User: A tyrosine on one strand of the Tremellomycetes YCII-related domain-containing protein meets a nanobody's CDR3 loop. What does the surface around it want from a binder?

Target: MPRFLCYCPDYPDSLEKRFSVRPQHLVAAKADLDSGVQSAQPPLCVHGVPFLPRIGTKQRDAVLPEGTPNIAGSFMIYRFDSIEECWARLKADVYWTAGVWDKERMEVEELIG

Starting nanobody: QVQLVESGGGLVQAGGTLKLSCAASGSLSSMVLIAWYRQAPGKQRELVASILLGIDIAYADSVKGRFTISKDNAENTLYLRMNSLKPEDTAVYYCKAIRITAEGMVRYWGQGTQVTVSS

This is the structural model for those sequences.
């Protein structure tokens, strides 16, 4: 089962929207991370983290409320049988449906399993 | 920008051993993926071996148990040790690295090194 490197950058100025739907996203992300535990199968999600804005940009230098992470997108590693199934999972994510992830800049790289 | 340069290819008899090197001009430890690919004449380029997030190693089924990927952070070099070589392993071998940035997934490729396995 191949692995997929998923680069999912956010639209500019989407941080408030991201946090408003983040609980739904985290429920799905945890389910993906745990998906192999009961079945003794590799999980669908191997790794997932947010990433920061680039140094030297207006977004990186933004003044945010204390304790608010300054996030520019998501990076995940998924296991699926095909790239089409990987994209289907990304498009079902609340960050896709709520318009947090910039659909025009998302990239997926297929790796071996 | 990072440049990747492969070396160590050549002609070897079936059953032989070869060690490929990929020297990087930038830090390999900052890469989310470092990998070896190969392309045989008339075939599509295929992933052979990879190191993901610096620790997660994977191999194509066709090379499992025969090939070993490794890296040396001090030398900033990726390696592929190839044992029990078969004529089917004949290909140009490429080094690849991927860095994640706020602007995108940046991919670096080497120019390749030829491996020829004679029967």
């Amino acid at each position: 089962m191949p692995r997929f490197l998923c680069y999912c950058p956010d639209y500019p100025d989407s941080l408030e929207k991201r946090f408003s739907v983040r609980p739904q996203h985290l429920v799905a992300a945890k389910a993906d991370l745990d998906s192999g535990v009961q079945s003794a199968q590799p999980p669908l999600c191997v790794h997932g983290v947010p990433f920061l804005p680039r140094i030297g940009t207006k977004q990186r230098d933004a003044v945010l409320p204390e304790g608010t992470p300054n996030i520019a997108g998501s990076f995940m590693i998924y296991r699926f049988d095909s790239i089409e199934e990987c994209w289907a999972r990304l498009k079902a994510d609340v960050y896709w449906t709520a318009g947090v992830w910039d659909k025009e800049r998302m990239e997926v790289e297929e790796l071996i399993g | 920008q990072v440049q990747l340069v492969e070396s160590g290819g050549g002609l070897v008899q079936a059953g032989g051993t070869l060690k490929l090197s990929c020297a990087a001009s930038g830090s390999l430890s900052s890469m989310v993926l470092i990998a070896w690919y190969r392309q045989a004449p008339g075939k599509q380029r295929e992933l052979v071996a990879s190191i993901l997030l610096g620790i997660d190693i994977a191999y194509a089924d066709s090379v499992k148990g025969r090939f070993t990927i490794s890296k040396d952070n001090a030398e900033n070099t990726l390696y592929l040790r190839m044992n029990s070589l078969k004529p089917e392993d004949t290909a140009v071998y490429y080094c690849k690295a991927i860095r994640i940035t706020a602007e995108g997934m940046v991919r670096y490729w080497g120019q390749g090194t030829q491996v020829t396995v004679s029967s």

Advisor: That is target Y7, numbering each chain sequentially rather than by an antibody scheme. The site combines hydrophobic side chains with charged ones. All structures and binding effects here are computed, not measured.

User: What does G104S do in the binder's CDR3?

Advisor: G104 makes a backbone hydrogen bond to target Y7. Predicted affinity is higher with serine, making this the best design so far. The bond remains, binder L53 gains target F75, and binder A102 loses target R54. Serine may restrain the loop.

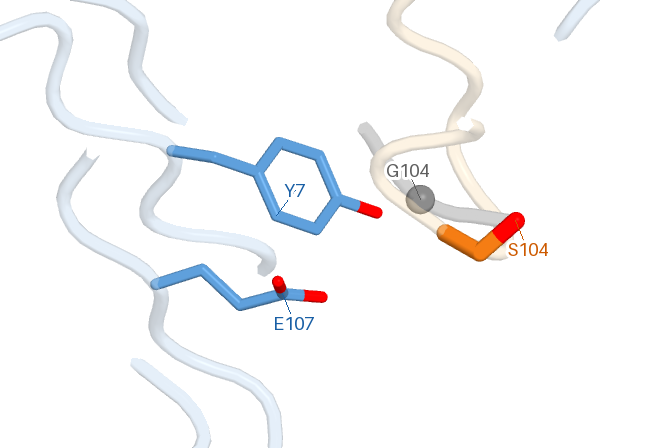
G104S near target Y7 and E107, with the old side chain gray, the new orange and target residues blue. Here and below, any dashes link polar atoms that lie close in one sampled model; only those that persist from model to model count as bonds in the text.

User: And L33Q+R107H?

Advisor: L33 in CDR1 touches target L111, while R107 in CDR3 forms salt bridges with target E107 and E109. The mutant is predicted to bind far worse. It has no reliable placement; lost hydrophobic contact or lost charge could be responsible.

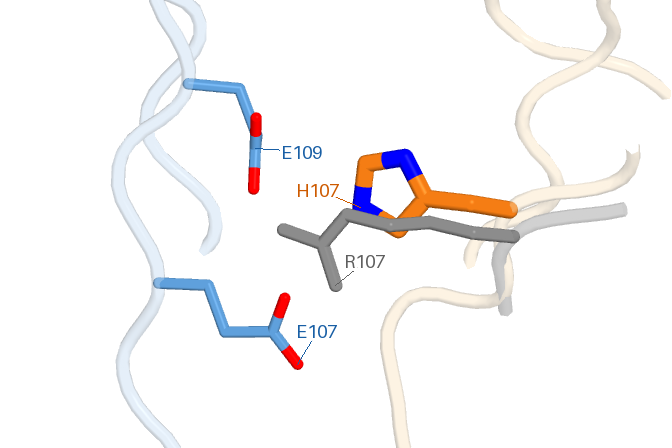
R107H beside target E107 and E109.

User: What about D56L+S104G?

Advisor: D56 in CDR2 pairs with target R3, and S104 bonds to target Y7. This comes out far behind in the prediction, with its position uncertain. Glycine is compatible with the starting interface, so suspicion falls on removing the salt bridge.

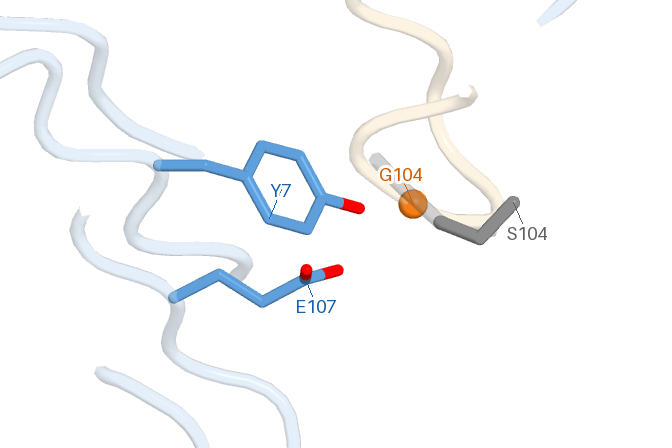
S104G beside target Y7 and E107.

User: How does I100Y+A102S fare?

Advisor: In CDR3, I100 touches target Y7, F51 and F75; A102 touches target P53 and makes backbone bonds to target Y7 and R105. The modelled interface improves, and both swaps carry forward. Those contacts persist, and S102 adds target F51 and a hydrogen bond to target R54's backbone, though binder L53 loses target F75 and binder A58 loses target I112. Tyrosine may suit the aromatic cluster and serine the loop backbone, but their contributions are inseparable.

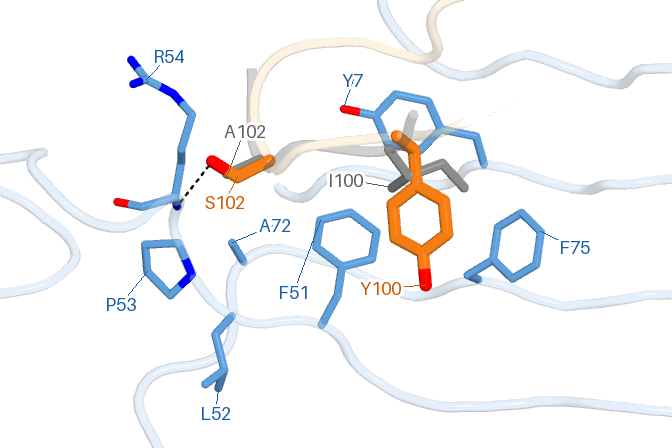
I100Y+A102S among target Y7, F51, P53, R54 and F75.

User: What happens with L52G?

Advisor: L52 in CDR2 rests against target I77 and L111. Predicted affinity is far lower. Glycine makes no lasting contact, and neighbouring binder L53 loses target I77, suggesting that L52 supports this whole hydrophobic patch.

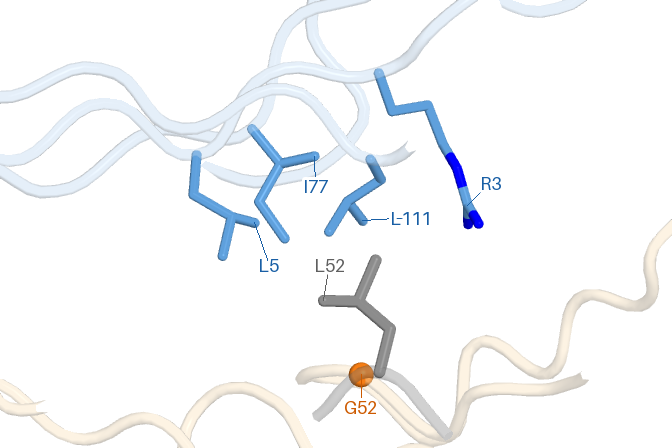
L52G near target L5, I77 and L111.

User: And E103R?

Advisor: E103 in CDR3 forms a salt bridge with target R54. The swap is predicted to be damaging. Arginine makes a backbone bond to target Y7 but gives up the bridge, probably because like charges now meet.

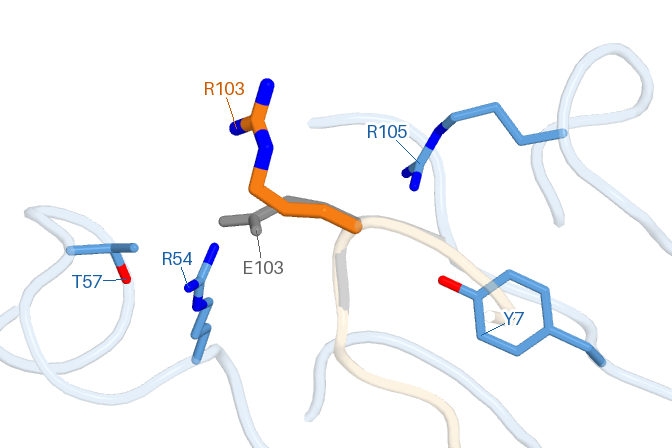
E103R near target Y7, R54 and R105.

User: What about I98D+S104D?

Advisor: I98 in CDR3 lies against target E109, and S104 bonds to target Y7. The mutant is predicted to bind far worse. No dependable arrangement emerges, but added acids could repel target E107 and E109.

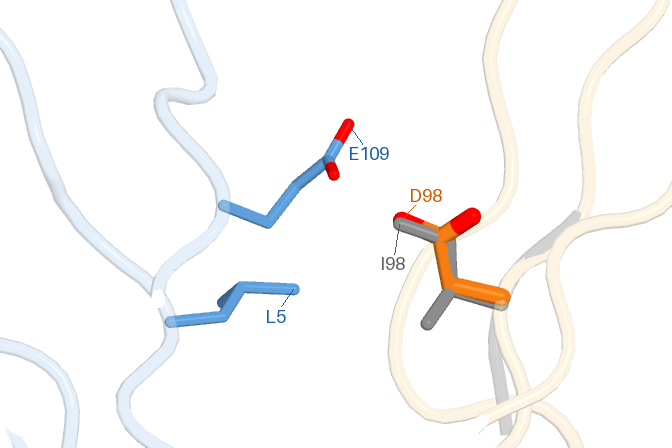
I98D overlaid on the earlier pose, beside target L5 and E109.

User: How about L33I+S102M?

Advisor: L33 touches target L111, while S102 nestles by target F51, P53 and R54. The pair comes out far behind in the prediction, without a trustworthy geometry. Methionine may crowd the target loop, or isoleucine's branching may fit poorly.

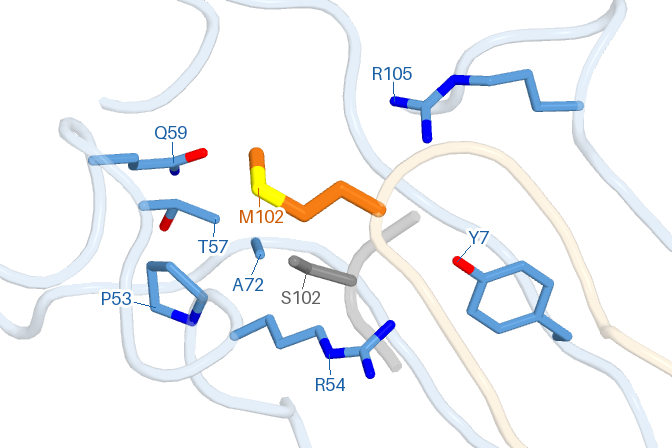
S102M among target Y7, P53, R54 and R105.

User: What does L52R+S104Y do?

Advisor: L52 contacts target I77 and L111, and S104 bonds to target Y7. Predicted affinity is much lower, and the placement is unresolved. A charge in the hydrophobic patch is a plausible cause, although tyrosine's bulk may contribute.

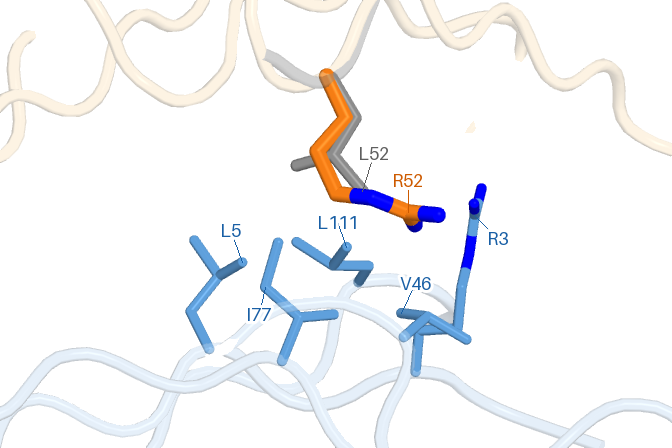
L52R overlaid on the earlier pose, near target R3, I77 and L111.

User: And L33T+Y100R?

Advisor: L33 meets target L111, and Y100 meets target Y7, F51 and F75. Together the swaps are predicted to be severely damaging. New contacts cannot be assigned, but both put more polar groups against hydrophobic surfaces, where shedding water is likely costly.

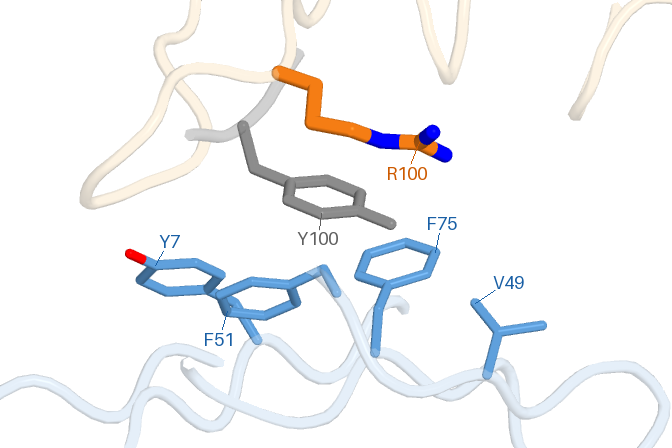
Y100R overlaid on the earlier pose, among target Y7, F51 and F75.

User: What about I98L?

Advisor: I98 touches target E109. The modelled interface deteriorates. Leucine touches target L5 instead, and binder R107 stops resting against target E109. Since these side chains are isomers, shape seems to matter here.

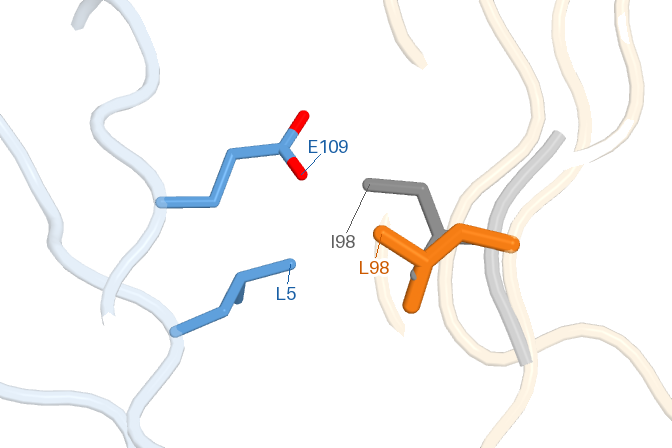
I98L beside target L5 and E109.

User: What happens with D56K+S102G?

Advisor: D56 bridges to target R3, and S102's hydroxyl bonds to target R54's backbone. Predicted affinity is far lower, with no reliable binding geometry. Lysine could repel target R3, while glycine removes the hydroxyl and may loosen the loop.

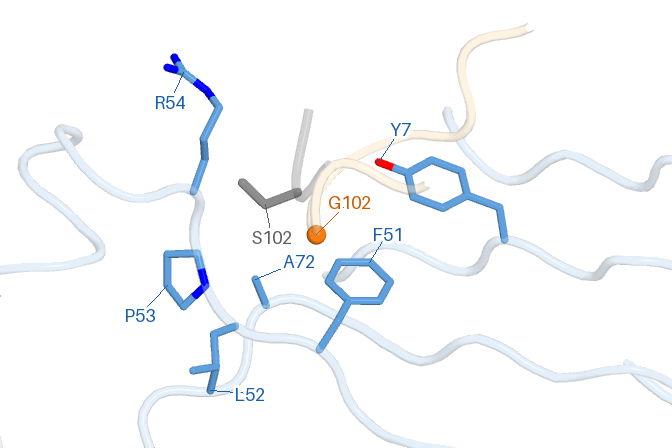
S102G overlaid on the earlier pose, near target Y7, F51, P53 and R54.

User: How does L53W+S104R fare?

Advisor: L53 in CDR2 touches target H47 and I77, and S104 bonds to target Y7. This mutant is predicted to bind worse. Those contacts survive and tryptophan adds target F75, while binder R107 loses its packing against target E109. The contacts do not clearly explain the decline.

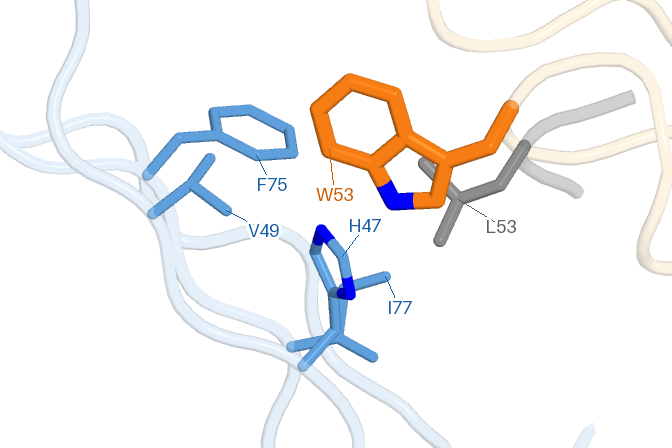
L53W among target H47, V49, F75 and I77.

User: And R107F?

Advisor: Binder R107 pairs with target E107 and E109. The modelled interface deteriorates sharply, leaving the binder's position uncertain. Phenylalanine cannot form salt bridges, so this single swap suggests that the two acids need a positive partner.

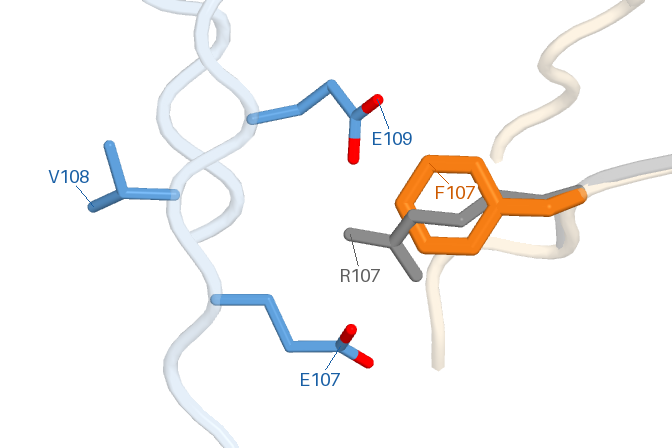
R107F overlaid on the earlier pose, beside target E107 and E109.

User: What about I55T+E103D?

Advisor: I55 in CDR2 has no persistent target contact, and E103 bridges to target R54. The mutant comes out ahead in the prediction and becomes the best design so far. T55 likewise makes no lasting contact, while D103 keeps the bridge and adds a backbone bond to target R105. Binder A58 regains target I112, and binder R107 sits less snugly against target E109. The shorter acid may seat the loop better, but neither swap can be credited alone.

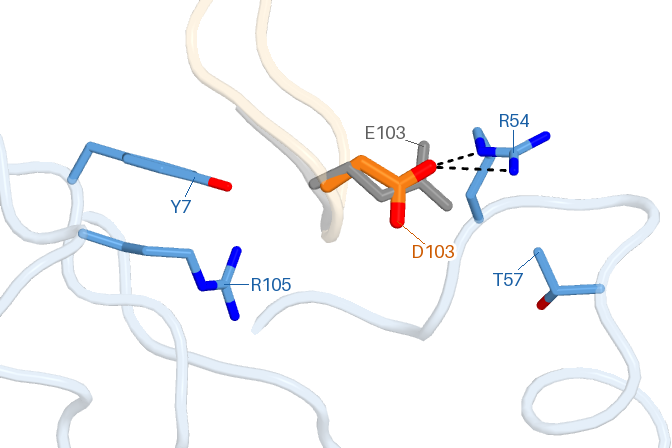
E103D near target Y7, R54 and R105.

User: What does I34L+T101N do?

Advisor: I34 in CDR1 makes no consistent target contact; T101 in CDR3 touches target R54 and makes a backbone bond to target Y7. Predicted affinity is about the same, so neither swap is kept. L34 stays out of the interface and N101 preserves both contacts, perhaps because a backbone bond depends little on the side chain.

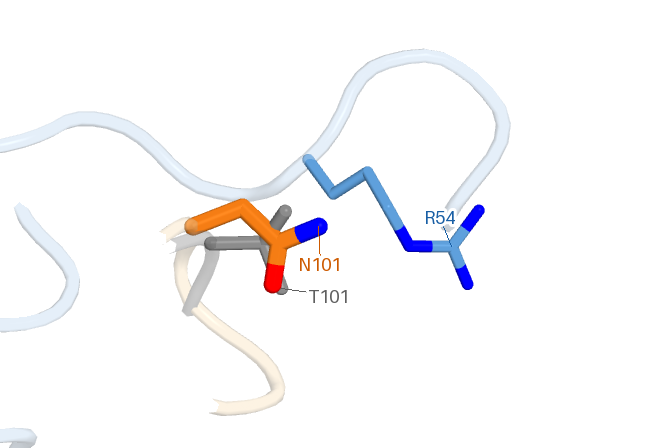
T101N beside target R54.

User: Which design is best overall?

Advisor: The one carrying I55T+I100Y+A102S+E103D+G104S, which has a confidently modelled interface and is predicted to bind far better than the start.

Final nanobody: QVQLVESGGGLVQAGGTLKLSCAASGSLSSMVLIAWYRQAPGKQRELVASILLGTDIAYADSVKGRFTISKDNAENTLYLRMNSLKPEDTAVYYCKAIRYTSDSMVRYWGQGTQVTVSS

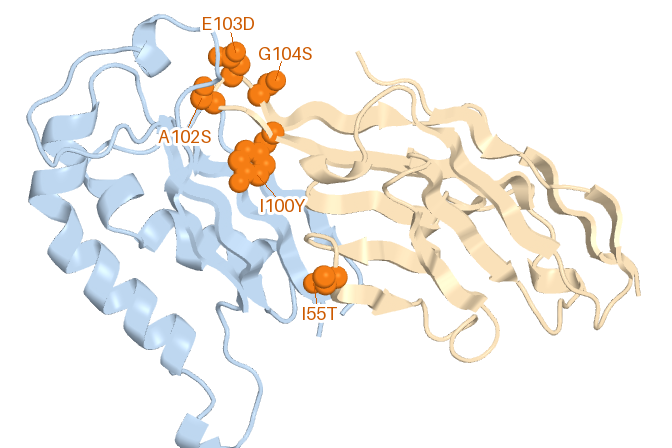
The final complex, with the target pale blue, the binder pale orange and side chains that differ from the start as orange spheres.

User: So what does this target want from a binder?

Advisor: The predictions favor a CDR3 whose backbone hydrogen-bonds to target Y7, with binder Y100 in the aromatic cluster and small serines at 102 and 104. They favor leucines at binder 33, 52 and 53 over the patch around target I77 and L111, and isoleucine at 98. They also favor matched charges: binder D56 against target R3, an acid at 103 against target R54, and binder R107 against target E107 and E109.

They argue against removing or reversing those charges, or stripping the side chain from binder 52. Polar groups on the hydrophobic patches and bulk at 102 or 104 also look unfavorable, though that evidence, like the case for D56, comes only from paired swaps.